The starting design was a nanobody against the copper chaperone PCu(A)C from Pseudoalteromonas, modelled with all three CDRs resting on a patch of strands and nearby loops.

Target sequence: MYKRIMSALWMLLAVQSQAAEEALTIDSVVPSHMELAFPNDAKVYPDSSDFTVLNTVLMSNDSGERFATVTLKNQSSGRRTLTQKHLLALTANGQRIMPMELSEHFNGGETLSLTLSFGESKFPLLQVYTRN

Starting nanobody: QVQLQESGGGLVQPGGSLRLSCSASGSTLNIYRMGWYRQALGKQRELVANITYSGTAKYIDSVKGRFTISRDNAKNMVYLQMNSLKPEDTAVYFCNAKAYARRRPGEFYDYWGQGTQVTVSS

Computed backbone of the complex, before any changes:
């Protein structure tokens, strides 16, 4: 009986571990006005665009897959297309990475919330930014 | 939605090689990870290898050095090169794709293929 209980518990723990591995948790919030300085802090910019980041919710799973729900506004009066080249994420070790390939159309002045993937990283994301 | 189709399975002698392929079609979602799982008769399905969109690959210990996973993002294809095959590798191999919806925050999906049989002979 004890060995059967331990075996069942092991299977439950294995299933729970797999499900917990894929579950997203919100990463720590970094205030937008916080000054960040890294030893290799060369200025790295995404492509210029009319997009502004209004809000970011940073998330990850136990596999180290990094995601962000980003609220973006097209500041122009004309239609614009957001691609991965218009965005960078700063990681906790000072790297700047693009999101997974995307193509999202915004009408002039439109605001959209998008969930973006940044791939696997040992370090959490700190912020997502554009360049005007 | 995503539909997955495996190919390349078959019968091979011990020590032989096979190359599995999986195509993903009908994608309005971003597939951030693809993988190969296998299920031997009477056993539970187990991970063999997975690969992220950026190309980071992970393998279970029993296949390291023998199997290679690779991905062609432009074609939405994933491959499994299987070398030095052993009778213990006999199983149905399933392609898996994990995807997210960009406009529906928090929605993630698992897609599975129908499977392709790999038999390492007698």
């Amino acid at each position: 009986m004890y060995k059967r209980i331990m075996s069942a518990l092991w299977m439950l723990l294995a299933v729970q571990s797999q499900a917990a591995e894929e579950a997203l948790t919100i990463d720590s919030v970094v205030p937008s006005h916080m000054e960040l300085a890294f030893p290799n802090d060369a200025k790295v910019y995404p492509d210029s665009s009319d997009f502004t980041v209004l809000n970011t919710v940073l998330m990850s799973n136990d596999s180290g897959e990094r995601f962000a729900t980003v609220t973006l506004k097209n500041q122009s009066s004309g239609r614009r297309t957001l691609t991965q080249k218009h965005l960078l994420a700063l990681t906790a070790n000072g790297q700047r990475i693009m999101p997974m390939e995307l193509s999202e159309h915004f009408n002039g002045g439109e605001t959209l919330s998008l969930t973006l993937s940044f791939g696997e990283s040992k370090f959490p994301l700190l912020q997502v930014y554009t360049r005007n | 939605q995503v539909q997955l189709q495996e190919s390349g399975g078959g019968l091979v002698q011990p020590g032989g090689s096979l190359r599995l392929s999986c195509s993903a079609s009908g994608s309005t979602l971003n597939i951030y990870r693809m993988g190969w799982y296998r299920q031997a008769l009477g056993k539970q399905r187990e991970l063999v290898a997975n690969i992220t969109y950026s190309g980071t690959a992970k393998y279970i210990d029993s296949v390291k050095g023998r199997f290679t996973i690779s991905r062609d993002n432009a074609k939405n294809m994933v491959y499994l090169q299987m070398n030095s095959l052993k009778p213990e590798d006999t199983a149905v191999y399933f392609c898996n794709a994990k995807a997210y919806a960009r406009r529906r925050p928090g929605e993630f999906y698992d897609y599975w293929g129908q499977g392709t049989q790999v038999t390492v002979s007698s």

Residues are numbered sequentially along each chain, without an antibody numbering scheme. Every structure here, and every gain, loss or tie, is a computational estimate rather than a measurement.

In CDR1, Y32 lay against the target's E65 and F67, while R33 formed salt bridges with target E22 and E65. In CDR2, Y53 met target M100, and T52 and T56 leaned on target E120. CDR3 placed Y100 on target F67 and P105 on target T69. Its R102 and R103 both paired with target E104, and R102 also made a backbone-to-backbone hydrogen bond with target T115.

## Mutant 1: K98H

The K98H mutant was predicted to bind far more weakly than the running best, which was still the starting design. K98, in CDR3, had only grazed the target's E22, and with histidine there the nanobody had no reliable placement. The shorter, mostly neutral side chain may have given up a useful attraction to the glutamate, though so faint a contact hardly explains the drop.

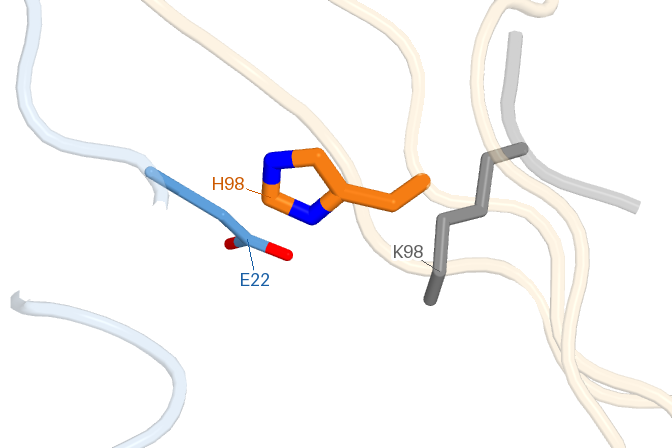
K98H beside target E22, with the old side chain in gray, the new one in orange and target residues in blue. In every panel, a dashed line is a polar contact in that particular model; the discussion ignores those that don't recur across predictions.

## Mutant 2: I31V and Y100K

Checked in silico, I31V with Y100K looked like a major downgrade. I31 in CDR1 had just brushed target M100, whereas Y100 had rested on target F67. No dependable binding mode emerged. A charged lysine seems a poor partner for a phenylalanine ring, but the mutations were not tested separately.

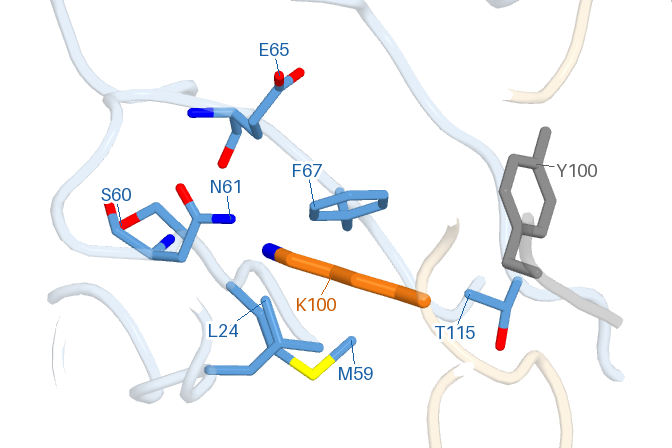
Y100K laid onto the earlier design's pose, near target M59, E65, F67 and T115.

## Mutant 3: I31L and R103M

Given I31L and R103M, the nanobody was expected to fall well short of the running best. Its position on the target became uncertain. Leucine changed the shape of a marginal contact with target M100, and methionine removed the charge behind R103's salt bridge to target E104. Either could have been responsible.

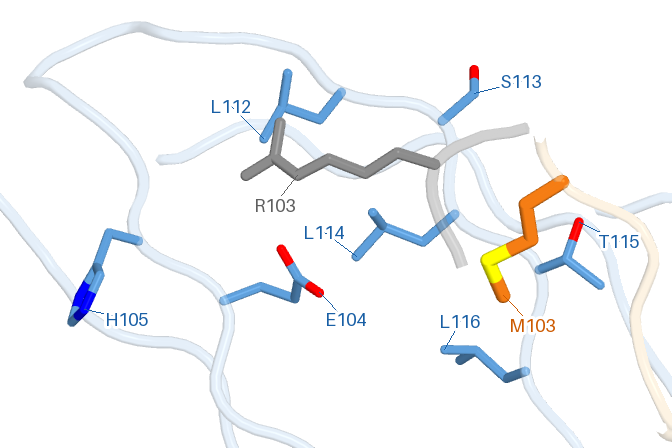
R103M overlaid on the earlier pose, with target E104, H105 and L112 through L116.

## Mutant 4: Y100F

Y100F yielded a binder predicted to grip the target much less firmly. Phenylalanine kept the ring that had met target F67 and lacked only the hydroxyl, yet no convincing complex formed in the model. The contacts did not account for this, since Y100 had shown no hydrogen bond to the target.

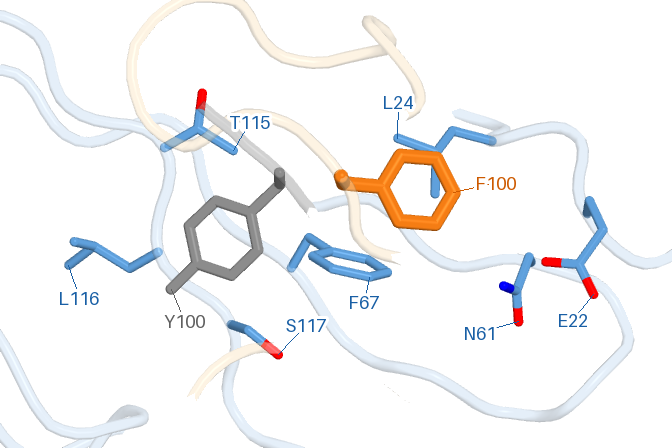
Y100F superimposed on the earlier pose, among target residues including L24, F67, T115 and S117.

## Mutant 5: P105K

The computed effect of P105K on binding was strongly unfavorable. P105 had sat against T69 on a target strand, and the lysine version had no trustworthy placement. Proline restricts the backbone, so it may have helped shape CDR3. The starting design remained the running best.

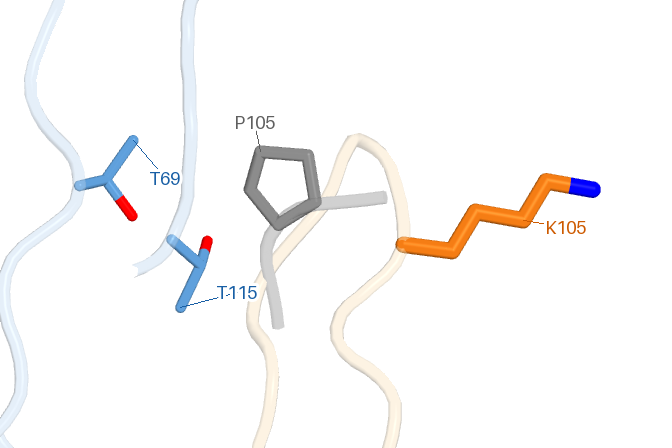
P105K set onto the earlier pose, next to target T69 and T115.

## Mutant 6: G106F

In the calculations, G106F appeared to boost binding greatly. Glycine, with no side chain, had scarcely reached target T115. Phenylalanine extended from CDR3 to the target's V57, M59 and T69, a largely nonpolar surface well suited to a ring, and covering it probably drove the gain. The nanobody also shifted, and its T52 and S54 picked up hydrogen bonds to target E120. This mutant became the running best.

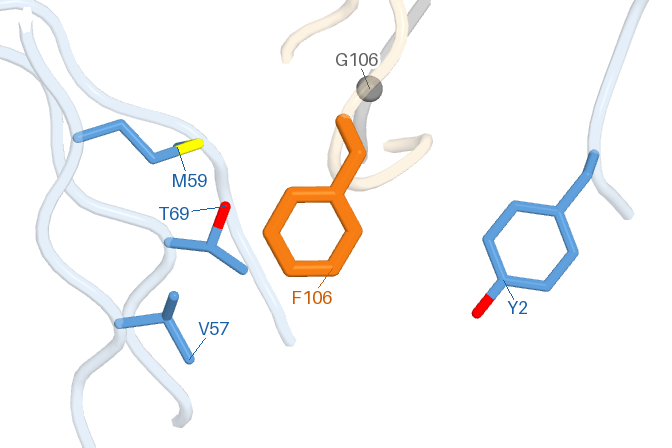
G106F with target Y2, V57, M59 and T69.

## Mutant 7: R33K and Y53W

With R33K and Y53W, the binder was predicted to bind more strongly than the running best. K33 kept the salt bridges to target E22 and E65 and lay against E65, but lacked the arginine's hydrogen bond to target S63. Where Y53 had met only target M100, the larger W53 spread across P99, M100, S117, F118 and G119 and hydrogen-bonded to S117.

The nanobody moved again. Its T52 and S54 let go of target E120, K58 formed a salt bridge there, and Y100 reached target M100. Tryptophan's broad ring is a plausible source of the gain, although neither mutation was tested alone. Both were carried forward.

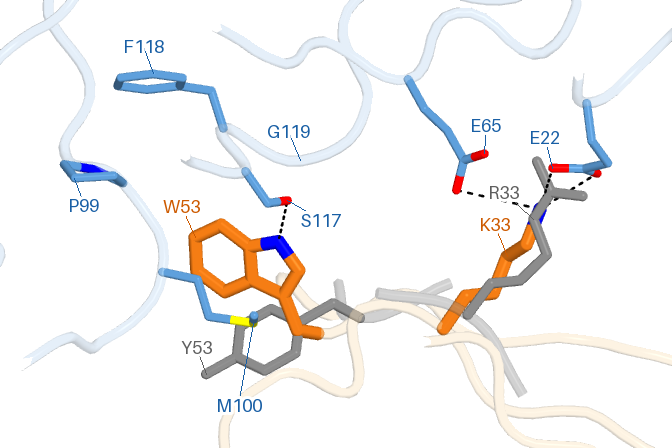
Y53W and R33K with target E22, E65, P99, M100 and S117 through G119.

## Mutant 8: T56Y and R102T

In silico, T56Y with R102T looked like a wash. Y56 leaned on target E120 as threonine had. T102 lost the salt bridge to target E104, the hydrogen bond to target E101's backbone and the contact with target L102. It still touched target E104 and L114 and kept the backbone bond to T115, which may matter more than the charge. As the nanobody shifted, Y32 left target E65 and K98 left target E22. Neither mutation was kept.

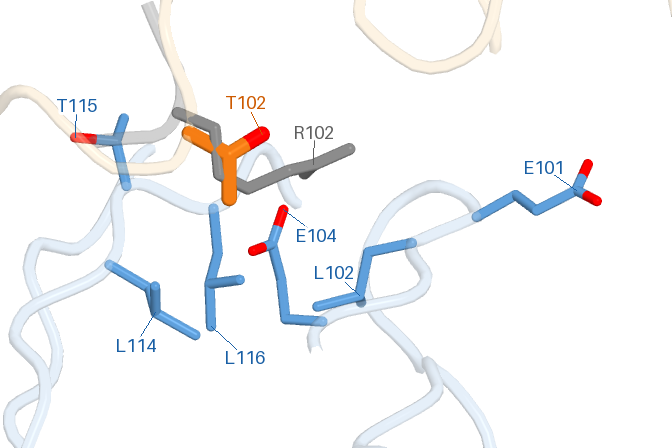
R102T with target E101, L102, E104 and L114 through L116.

## Mutant 9: Y100Q

With Y100Q, the nanobody was expected to fall far below the running best. By now Y100 nestled among the target's F67, M100, T115 and S117, and the glutamine mutant found no settled position. A flexible, polar amide was probably a poor substitute for a ring on this partly hydrophobic patch.

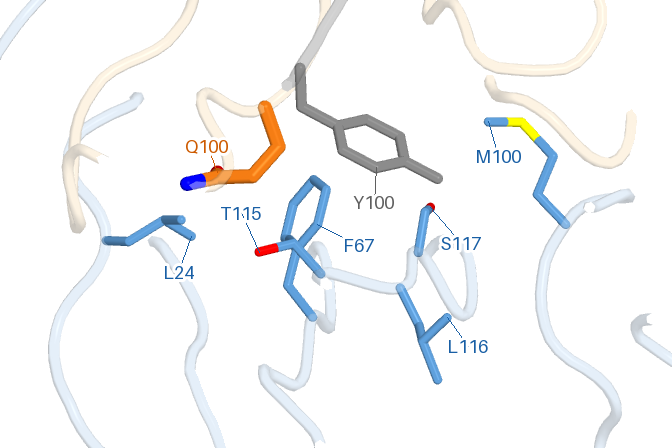
Y100Q placed on the earlier pose, with target L24, F67, M100 and T115 through S117.

## Mutant 10: K33R and W53I

K33R and W53I gave a binder with a much weaker predicted grip. The model could not place it with any certainty. Isoleucine has neither tryptophan's broad face nor a ring NH to offer target S117. Since arginine at binder position 33 had paired with target E22 and E65 in earlier designs, W53I was the likelier cause, though it was not isolated.

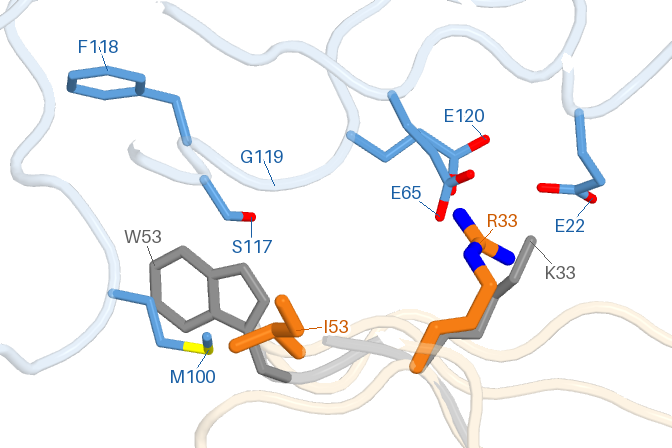
W53I and K33R mapped onto the earlier pose, with target E22, E65, M100 and S117 through E120.

## Mutant 11: T56K and R102V

The modelled effect of T56K with R102V was about nil. K56 touched target E120 without forming a salt bridge. V102, like threonine before it, gave up the arginine's longer reach but retained contact with target E104 and L114 and the backbone bond to T115. Meanwhile, T52 returned to target E120 and R103 hydrogen-bonded to the backbone of target H105, perhaps offsetting the losses. The running best was unchanged.

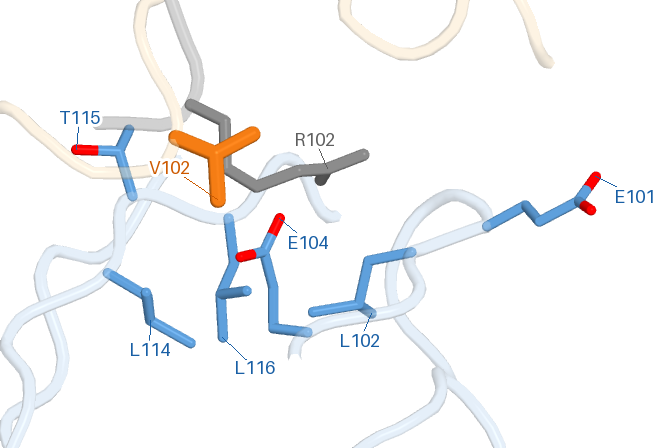
R102V with target E101, L102, E104 and L114 through L116.

## Mutant 12: Y100R and P105L

By prediction, Y100R with P105L appeared to compromise binding severely. No credible arrangement of the complex emerged. Arginine put a charge where tyrosine had covered target F67 and M100, and leucine replaced a rigid proline that now only skimmed target T69 and T115. Both positions had suffered from earlier single mutations, so either might have contributed.

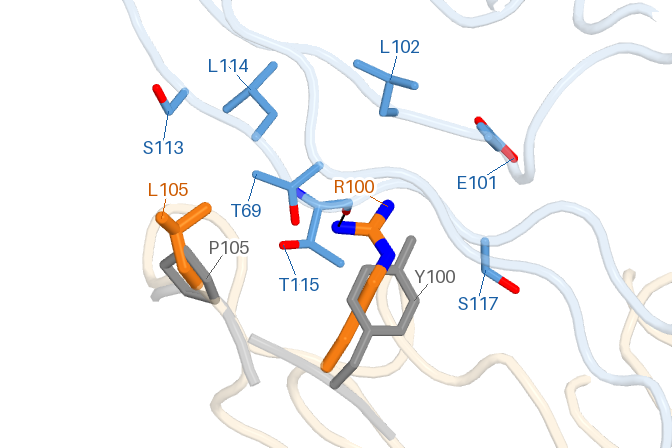
Y100R and P105L near target residues including T69, L114, T115 and S117.

## Mutant 13: Y32I and R102D

The Y32I and R102D mutant was computed to bind much more weakly than the running best. Its placement was unresolved. Isoleucine removed a ring that had touched target E65, F67 and M100, while aspartate brought a negative charge near target E101 and E104. Repulsion would fit the tolerance of neutral residues at binder position 102, but the loss of Y32 could equally explain the result.

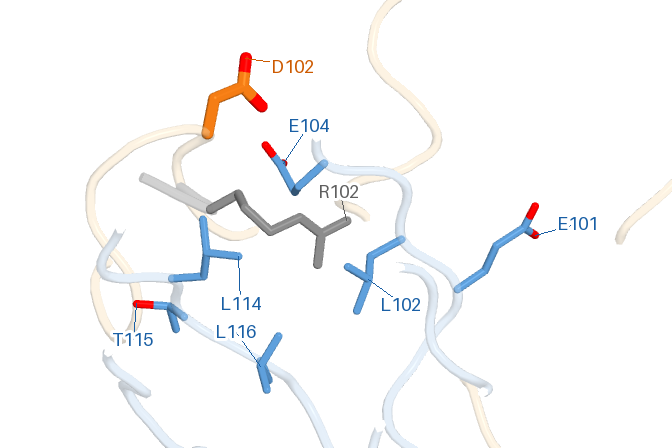
R102D laid over the earlier pose, with target E101, L102, E104 and L114 through L116.

## Mutant 14: Y100F and A101N

Checked computationally, Y100F with A101N looked like an upgrade. F100 kept the tyrosine's contacts with target F67, M100, T115 and S117, and N101, like alanine, hardly met target T115. The changes came elsewhere: R102 added a hydrogen bond to the backbone of target T115, R103 settled against target L114, and Y32 lost touch with target E65.

CDR3 may have seated better along that strand. Y100F alone had fared badly in the starting design, so either A101N or the mutations adopted since apparently changed its effect. The pair entered the running best.

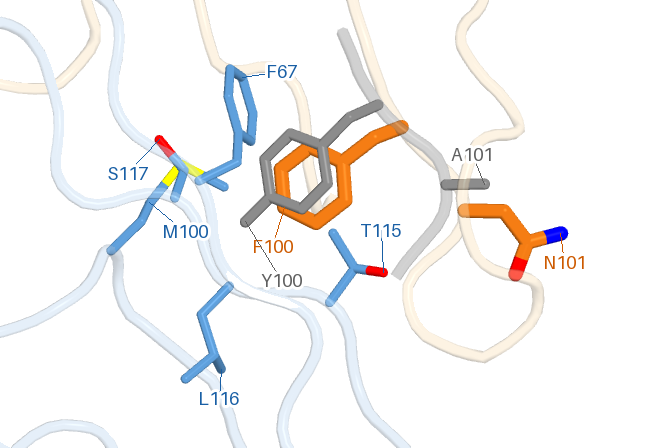
Y100F and A101N with target F67, M100 and T115 through S117.

## Mutant 15: T52N and R103Y

Given T52N and R103Y, the nanobody was expected to roughly equal the running best. T52 had lacked a steady contact, whereas N52 hydrogen-bonded to target E65 and touched G119 and E120. Y103 traded the salt bridge with target E104 for a hydrogen bond and lay against E104 and L114. Y32 also regained target E65. The new contacts brought no clear net benefit, and neither mutation was kept.

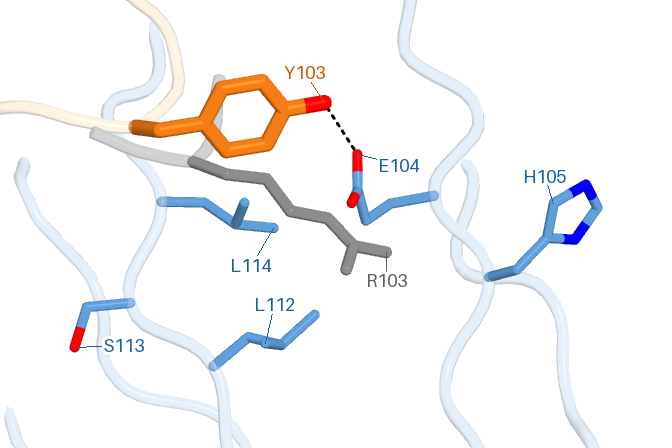
R103Y with target E104, H105 and L112 through L114.

## What the target wants

The best design overall was mutant 14, carrying R33K, Y53W, Y100F, A101N and G106F. It was predicted to bind far more strongly than the start, with a confidently modelled interface.

Final nanobody: QVQLQESGGGLVQPGGSLRLSCSASGSTLNIYKMGWYRQALGKQRELVANITWSGTAKYIDSVKGRFTISRDNAKNMVYLQMNSLKPEDTAVYFCNAKAFNRRRPFEFYDYWGQGTQVTVSS

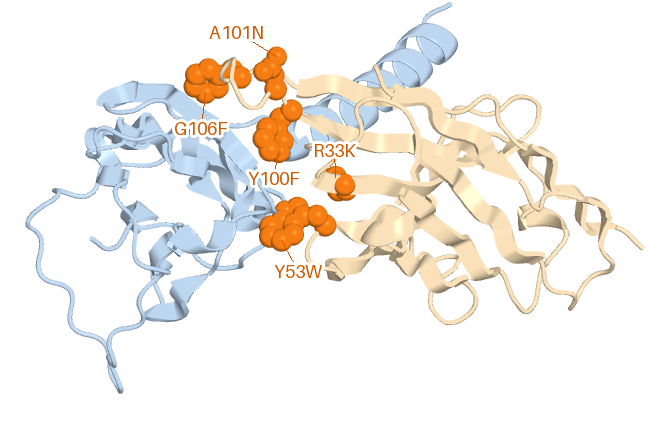
The final complex, with the target in pale blue, the binder in pale orange and side chains that differ from the start as orange spheres.

The predictions favor aromatic rings over the target's nonpolar patches. The clearest case is the binder's F106 near target M59. Alongside it, W53 covers target P99, M100 and S117 through G119, while Y32, F100 and F108 gather around target F67. At binder position 100, phenylalanine was favored only in the later design, together with N101.

Positive side chains suit the target's glutamates: K33 for E22 and E65, K58 for E120, and R103 for E104, although tyrosine could stand in at 103 alongside T52N. Binder position 102 seems to need its backbone bond to target T115 more than its charge, and position 56 accepted varied side chains.

The predictions argue against glutamine at binder position 100, histidine at 98 and replacing P105. More tentatively, because these came in pairs, they also discourage a charge at 100, aspartate at 102, methionine at 103, changes at 31 and removing the rings at 32 or 53.